The target is the bacterial bleomycin resistance protein.

Target sequence: MPMTHQRIECTIPVLPVADLAASVAFYTNTLGFQLDWGDVQHDTVCSVSRDGRPIMLMKHSTPASPVWVWIGLTDESLFDEYRANGAKVLQEPRNFTWAYEMKFEDVDGNVLWLGTEPRKDEPYVDQ

Starting nanobody, numbered sequentially along the chain: QVQLVESGGALVQPGGSLRLSCAASGFTLRTGAMRWYRQAPGKEREWVATIFLFFNMAAYEDSVKGRFTISRDDARNTVYLQMNSLKPEDTAVYYCAKDKGGRTDTVADFSWGQGTQVTVSS

Modelled complex:
């Protein structure tokens, strides 16, 4: 028997998108992800990743409800990078006791919920 | 370092069946996609089928739907194309392909095998 019995090997978010090519362009050009696999001409699903952390993009023929994805960061440097690259900001940075967080929107309205360690020398909004 | 080796191509009569194999090395068949393309003489290489490995889900070009089945055997690190009800227009060199990854644009780029010849002739 293994020392622990793993029953789940991974979880990967799958975000609904209207146009696979447009979404891949956003994730690669604006968010600095890379295309792992997918042919936007023939496929209905692809995978993009950054730092080995994948997100799958799946084409829907009708609009789907936006999906929220928590993206844990080692630091806040991507907050400024994504803003400078023109990602739409849904929520400016906020300092919670559990995370320093910011929210961006992808081209399909999915929410990229970025967070890192709280700023311990600044007030918390959830005190 | 990624290598793909196709086999199983042959001369068959119309209505016949073949199973093509694509032996992969340099990576494992766990995530991503594997693809079959074909190229008839004087024509551009055209997409035939894709298997999305994580979902074990397949997609097919319209002219082969219901006749061809893409599958994999993870233990042998091999992808298959089962071709049934073969027609003369299926005559081509069949290529296995793997997405290279690491691209920062929307253009697909693949590692290719060397191909295996399928000839459907009466």
């Amino acid at each position: 028997m293994p020392m622990t019995h793993q029953r789940i090997e991974c979880t990967i978010p799958v975000l609904p998108v209207a146009d696979l090519a447009a979404s891949v362009a956003f994730y690669t050009n604006t968010l600095g992800f890379q295309l792992d696999w997918g042919d936007v001409q023939h496929d209905t699903v692809c995978s993009v990743s950054r730092d080995g952390r994948p997100i799958m993009l799946m084409k829907h023929s009708t609009p789907a409800s936006p999906v929220w994805v928590w993206i844990g960061l080692t630091d806040e440097s991507l907050f400024d990078e994504y803003r400078a690259n023109g990602a739409k900001v849904l929520q400016e940075p906020r300092n919670f006791t559990w995370a320093y967080e910011m929210k961006f929107e992808d081209v399909d309205g999915n929410v990229l919920w970025l967070g890192t360690e709280p700023r311990k020398d600044e007030p918390y909004v959830d005190q | 370092q990624v290598q793909l080796v196709e086999s199983g191509g042959a001369l068959v009569q119309p209505g016949g069946s073949l199973r093509l194999s694509c032996a992969a090395s340099g990576f494992t068949l766990r995530t991503g996609a594997m693809r079959w393309y074909r190229q008839a003489p004087g024509k551009e290489r055209e997409w035939v089928a894709t298997i999305f490995l994580f979902f074990n889900m397949a997609a097919y070009e319209d002219s082969v739907k219901g006749r061809f089945t893409i599958s994999r055997d993870d233990a042998r690190n091999t992808v298959y194309l089962q071709m049934n009800s073969l027609k003369p227009e299926d005559t081509a060199v069949y290529y296995c392909a793997k997405d290279k990854g690491g691209r920062t644009d929307t253009v697909a780029d693949f590692s290719w095998g060397q191909g295996t010849q399928v000839t459907v002739s009466s």

All structures and outcomes here are computed predictions, untested by experiment.

## Trial 1: F110N

Problem: Binder F110, in CDR3, only grazes target D39. What does F110N do?

Solution: The variant ranks far below the starting design, which stays the baseline. No reliable pose emerges. So slight a contact hardly explains the drop, though the ring may support the loop itself.

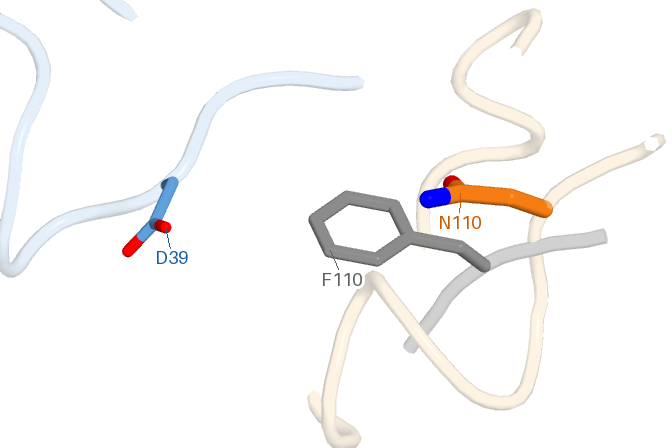
F110N near target D39, with the old side chain gray, the new one orange and target residues blue. Dashes in these pictures mark polar contacts in a single prediction; some don't hold up in repeat predictions, and the text doesn't count them.

## Trial 2: D105P

Problem: D105 in the binder's CDR3 lightly touches target V24 and L35. How does D105P fare?

Solution: It is predicted to bind worse, and its placement is uncertain. Proline removes a charge and restricts the backbone, either of which could unsettle the loop.

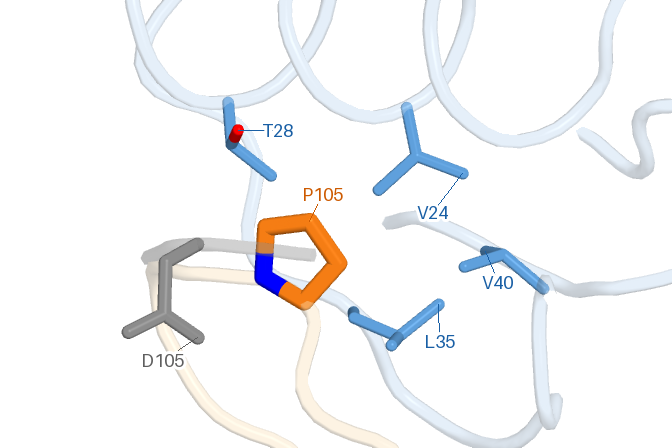
D105P with target V24, T28, L35 and V40.

## Trial 3: T50L

Problem: Binder T50, in CDR2, just reaches target D43. What follows from T50L?

Solution: The modelled interface deteriorates sharply, leaving no dependable pose. A larger side chain with no hydroxyl is probably a poor neighbour for the target's carboxylate.

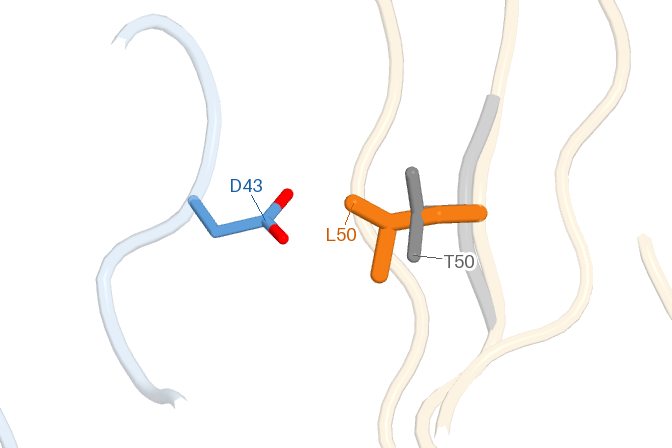
T50L laid onto the baseline pose beside target D43.

## Trial 4: R103Y

Problem: The backbone of binder R103, in CDR3, hydrogen-bonds to that of target L35. Does the side-chain swap R103Y matter?

Solution: The variant is a much poorer predicted binder and cannot be placed with confidence. Tyrosine could make the same backbone bond, so arginine's charge or flexibility may contribute something beyond that contact.

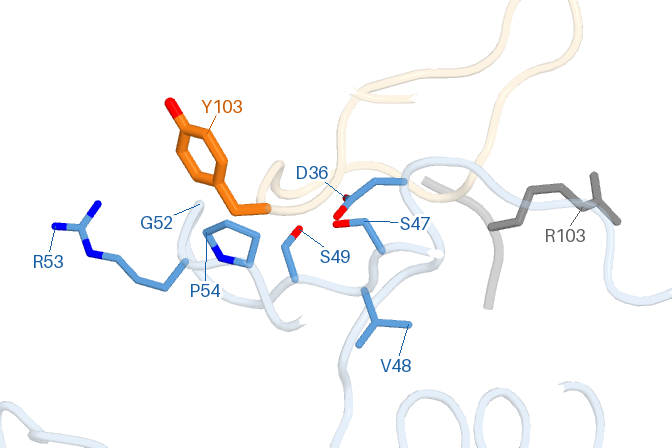
R103Y overlaid on the baseline pose, with target residues including D36, S47 and R53.

## Trial 5: D99Y and R103M

Problem: In the binder's CDR3, D99 rests against target W37 and hydrogen-bonds to the G38 backbone, while R103 pairs with the target backbone at L35. What happens with D99Y and R103M together?

Solution: The pair ranks far lower, with no trustworthy pose. Losing aspartate's hydrogen bond is a plausible cause, but the arginine goes too, and the effects cannot be separated.

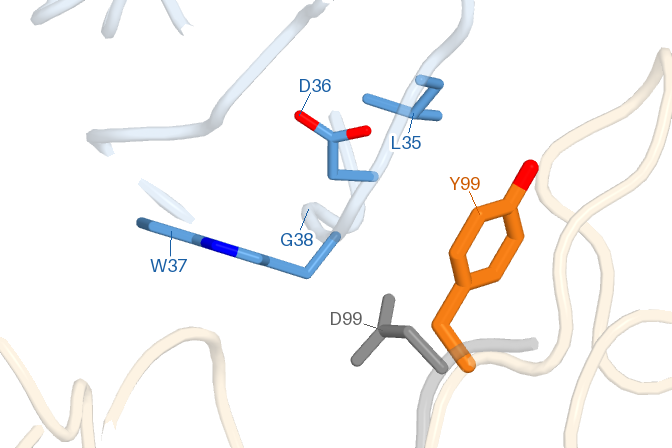
D99Y laid onto the baseline pose along target L35 to G38.

## Trial 6: D99S and G101L

Problem: Binder D99 contacts target W37 and G38, and its CDR3 neighbour G101 skims target L35 and D36. How does D99S with G101L compare?

Solution: The modelled interaction gets much weaker, and the new contacts are uncertain. Serine may be too short to replace aspartate, or leucine may crowd a loop running close to the target.

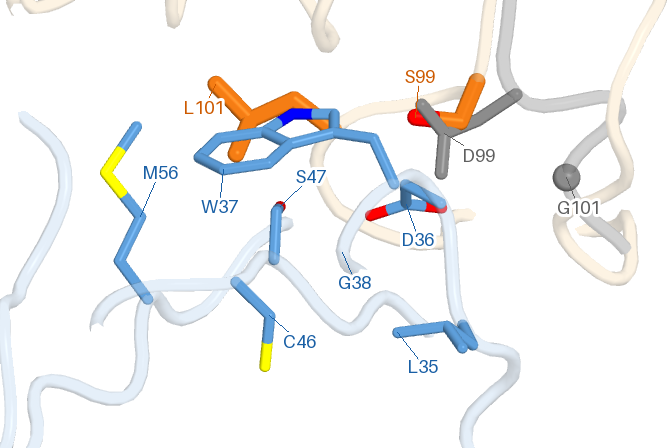
D99S and G101L on the baseline pose, with target residues including L35, D36, W37 and G38.

## Trial 7: G32Q and G101L

Problem: Binder G32, in CDR1, brushes target W37, much as binder G101 brushes target L35 and D36. What do G32Q and G101L do together?

Solution: The design ranks lower and lacks a reliable pose. Both edits add bulk and reduce backbone freedom near the target, so either could be responsible.

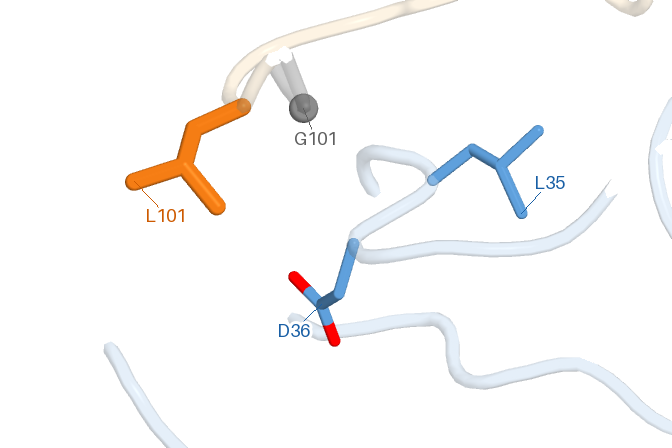
G101L beside target L35 and D36.

## Trial 8: F54M

Problem: F54 in the binder's CDR2 lies against target M56. What is the effect of F54M?

Solution: The ranking is about the same, and the baseline keeps F54. Methionine holds the contact with target M56 and also reaches I12, suggesting that this nonpolar patch does not need an aromatic ring.

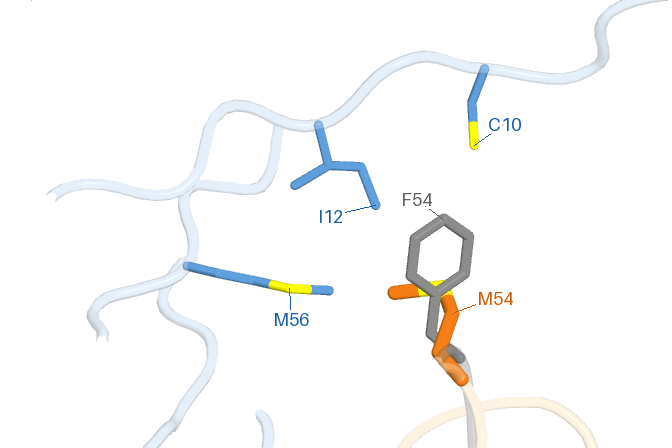
F54M with target C10, I12 and M56.

## Trial 9: G32R

Problem: Binder G32 has only a marginal contact with target W37. How does G32R fare alone?

Solution: It is predicted to bind far worse, with no clear placement. There may be too little room beside the tryptophan for a long side chain, which would also fit the result with G32Q in trial 7.

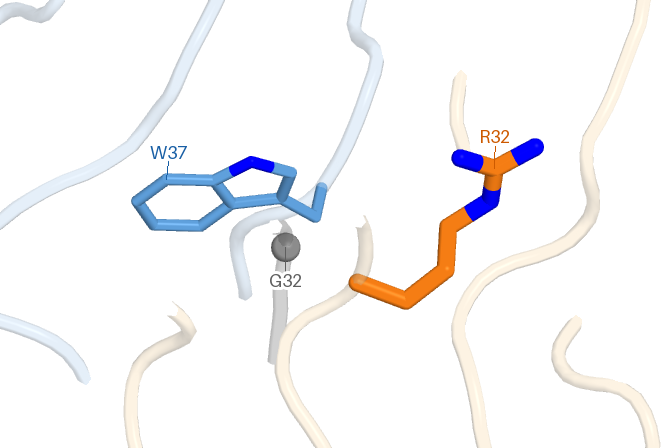
G32R superimposed on the baseline pose next to target W37.

## Trial 10: R35F

Problem: Binder R35, in CDR1, forms a salt bridge with target D43. What comes of R35F?

Solution: The modelled interface deteriorates greatly, and no pose is dependable. Phenylalanine cannot pair with a carboxylate, so the missing salt bridge is the likely cause.

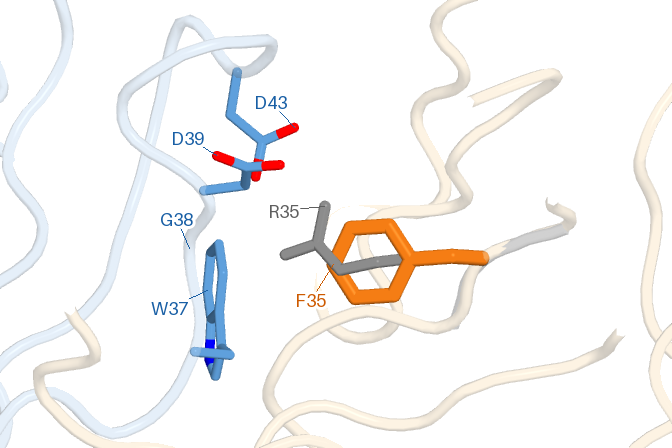
R35F laid onto the baseline pose, with target W37, G38, D39 and D43.

## Trial 11: F54Q and F55L

Problem: In the binder's CDR2, F54 meets target M56, and F55 covers target V45, M56 and M58. What happens with F54Q and F55L?

Solution: The pair ranks higher and becomes the baseline. Binder Q54 only grazes target I12 and M56, L55 sits against target V45, and binder R30 loses its salt bridge with target E9. These sparser contacts do not explain the gain. Two adjacent rings may have been too bulky, but neither edit can be credited alone.

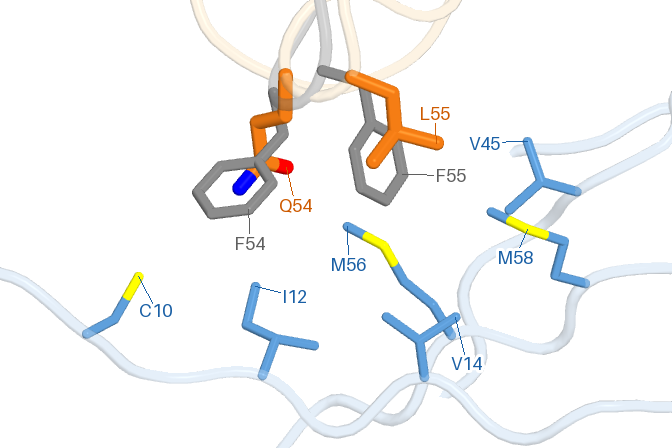
F54Q and F55L with target residues including I12, V45, M56 and M58.

## Trial 12: F52N

Problem: Binder F52, in CDR2, nestles against target W37, D43 and V45. How does F52N compare with the new baseline?

Solution: It is a far poorer predicted binder, without a reliable pose. Small, polar asparagine probably cannot replace the broad surface that the ring offers to tryptophan and valine.

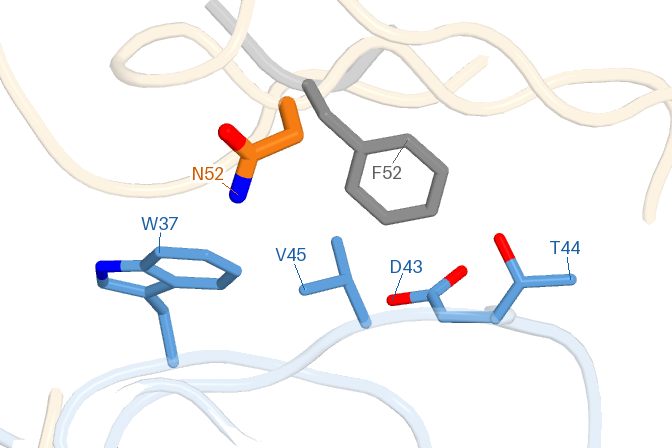
F52N with target W37, D43, T44 and V45.

## Trial 13: F52Y

Problem: With binder F52 still set against target W37, D43 and V45, what does F52Y do?

Solution: The modelled interaction gets stronger, and the edit joins the baseline. Y52 keeps those contacts and adds a hydrogen bond to target D43. Binder T50 loses the hydrogen bond it made to D43 in the previous baseline, while binder R30 regains its salt bridge with target E9. Tyrosine likely suits this partly nonpolar, partly acidic site by offering both a ring and a hydroxyl.

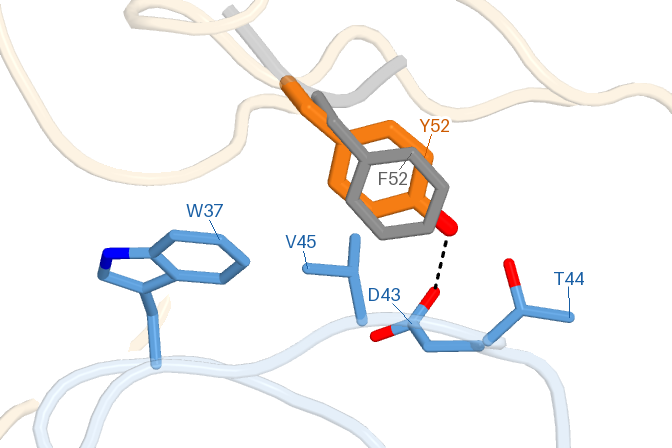
F52Y with target W37, D43, T44 and V45.

## Trial 14: D105Y

Problem: Binder D105 makes glancing contact with target V24 and L35. What follows from D105Y?

Solution: The variant ranks far lower, and its position on the target is uncertain. Since proline also ranks lower here, aspartate may help shape CDR3 in a way its sparse target contacts do not reveal.

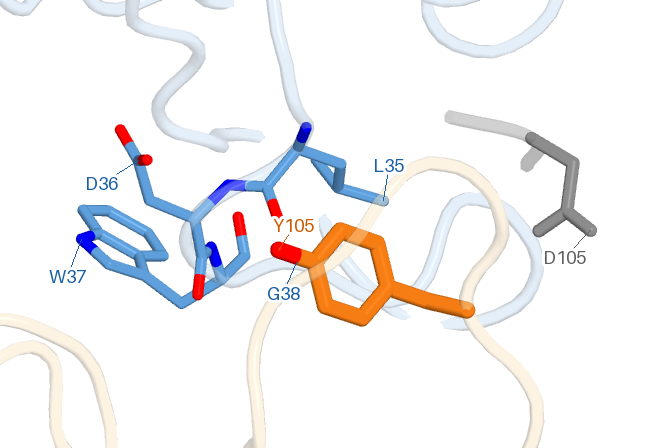
D105Y overlaid on the baseline pose near target L35 to G38.

## Trial 15: Q54L and L55D

Problem: In the current baseline, binder Q54 leans on target M56, and binder L55 on target V45 and M56. How do Q54L and L55D fare together?

Solution: Predicted binding is much worse, with no convincing pose. Position 54 accommodates several side chains, so the likelier cause is the charge that D55 brings to a nonpolar patch, although neither edit is tested alone.

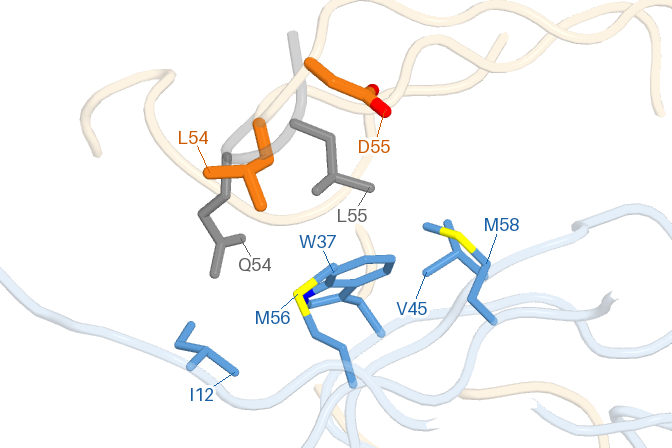
Q54L and L55D with target I12, W37, V45, M56 and M58.

## Trial 16: T106G

Problem: Binder T106, in CDR3, presses against V24 and A25 at a target helix. What is the effect of T106G?

Solution: The modelled interface improves, and the edit is carried forward. G106 only brushes target V24, T28 and L35, but binder T104 now rests against target Q34. Removing the branched side chain may let the loop settle more comfortably along the target.

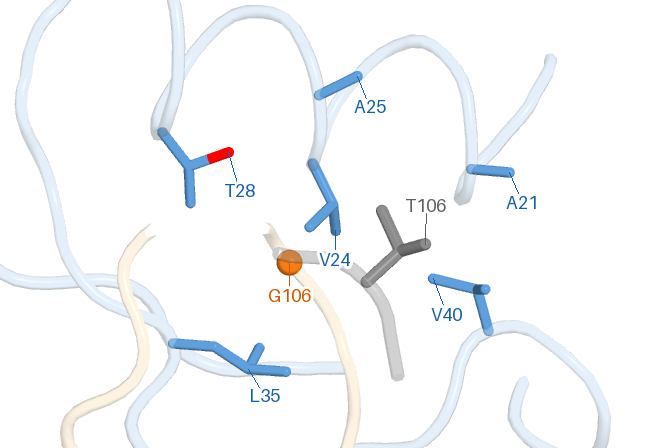
T106G with target residues including V24, A25, T28 and L35.

## The resulting design and what the predictions favor

The best design carries F52Y, F54Q, F55L and T106G. It ranks far above the start, and its interface is predicted with moderate confidence.

Final sequence: QVQLVESGGALVQPGGSLRLSCAASGFTLRTGAMRWYRQAPGKEREWVATIYLQLNMAAYEDSVKGRFTISRDDARNTVYLQMNSLKPEDTAVYYCAKDKGGRTDGVADFSWGQGTQVTVSS

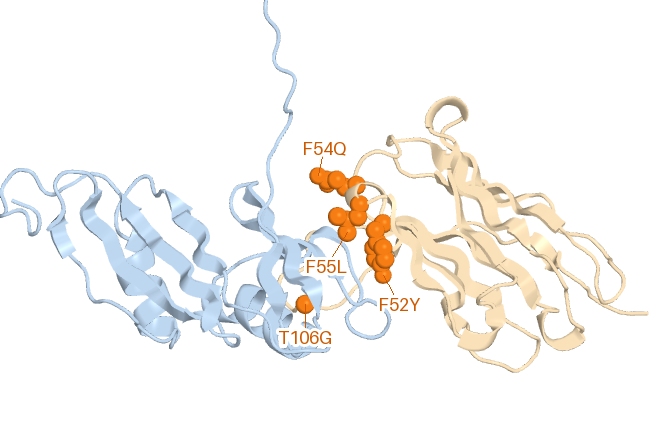
The whole final complex, with the target pale blue, the binder pale orange and side chains that differ from the start as orange spheres.

The predictions favor a binder built around target W37 and D43. Binder position 52 wants an aromatic ring, preferably tyrosine, which contacts both and hydrogen-bonds to D43, while R35 supplies the opposite charge. Binder R30 pairs with target E9 and framework W47 meets target H42, though neither is tested by an edit. Facing target V45 and M56, glutamine at binder position 54 with nonpolar leucine at 55 is preferred over two phenylalanines.

In CDR3, the favored design keeps D99 against target W37 and G38, and the backbone of G102 and R103 bonded to target L35. It retains the side chains of R103, D105 and F110, with glycine at 106.

The predictions argue against arginine at binder position 32, phenylalanine at 35, leucine at 50 and asparagine at 52. Less directly, paired edits caution against replacing D99, adding bulk at 101 or placing a negative charge at 55. A light contact with this target is no assurance that a binder residue is free to change.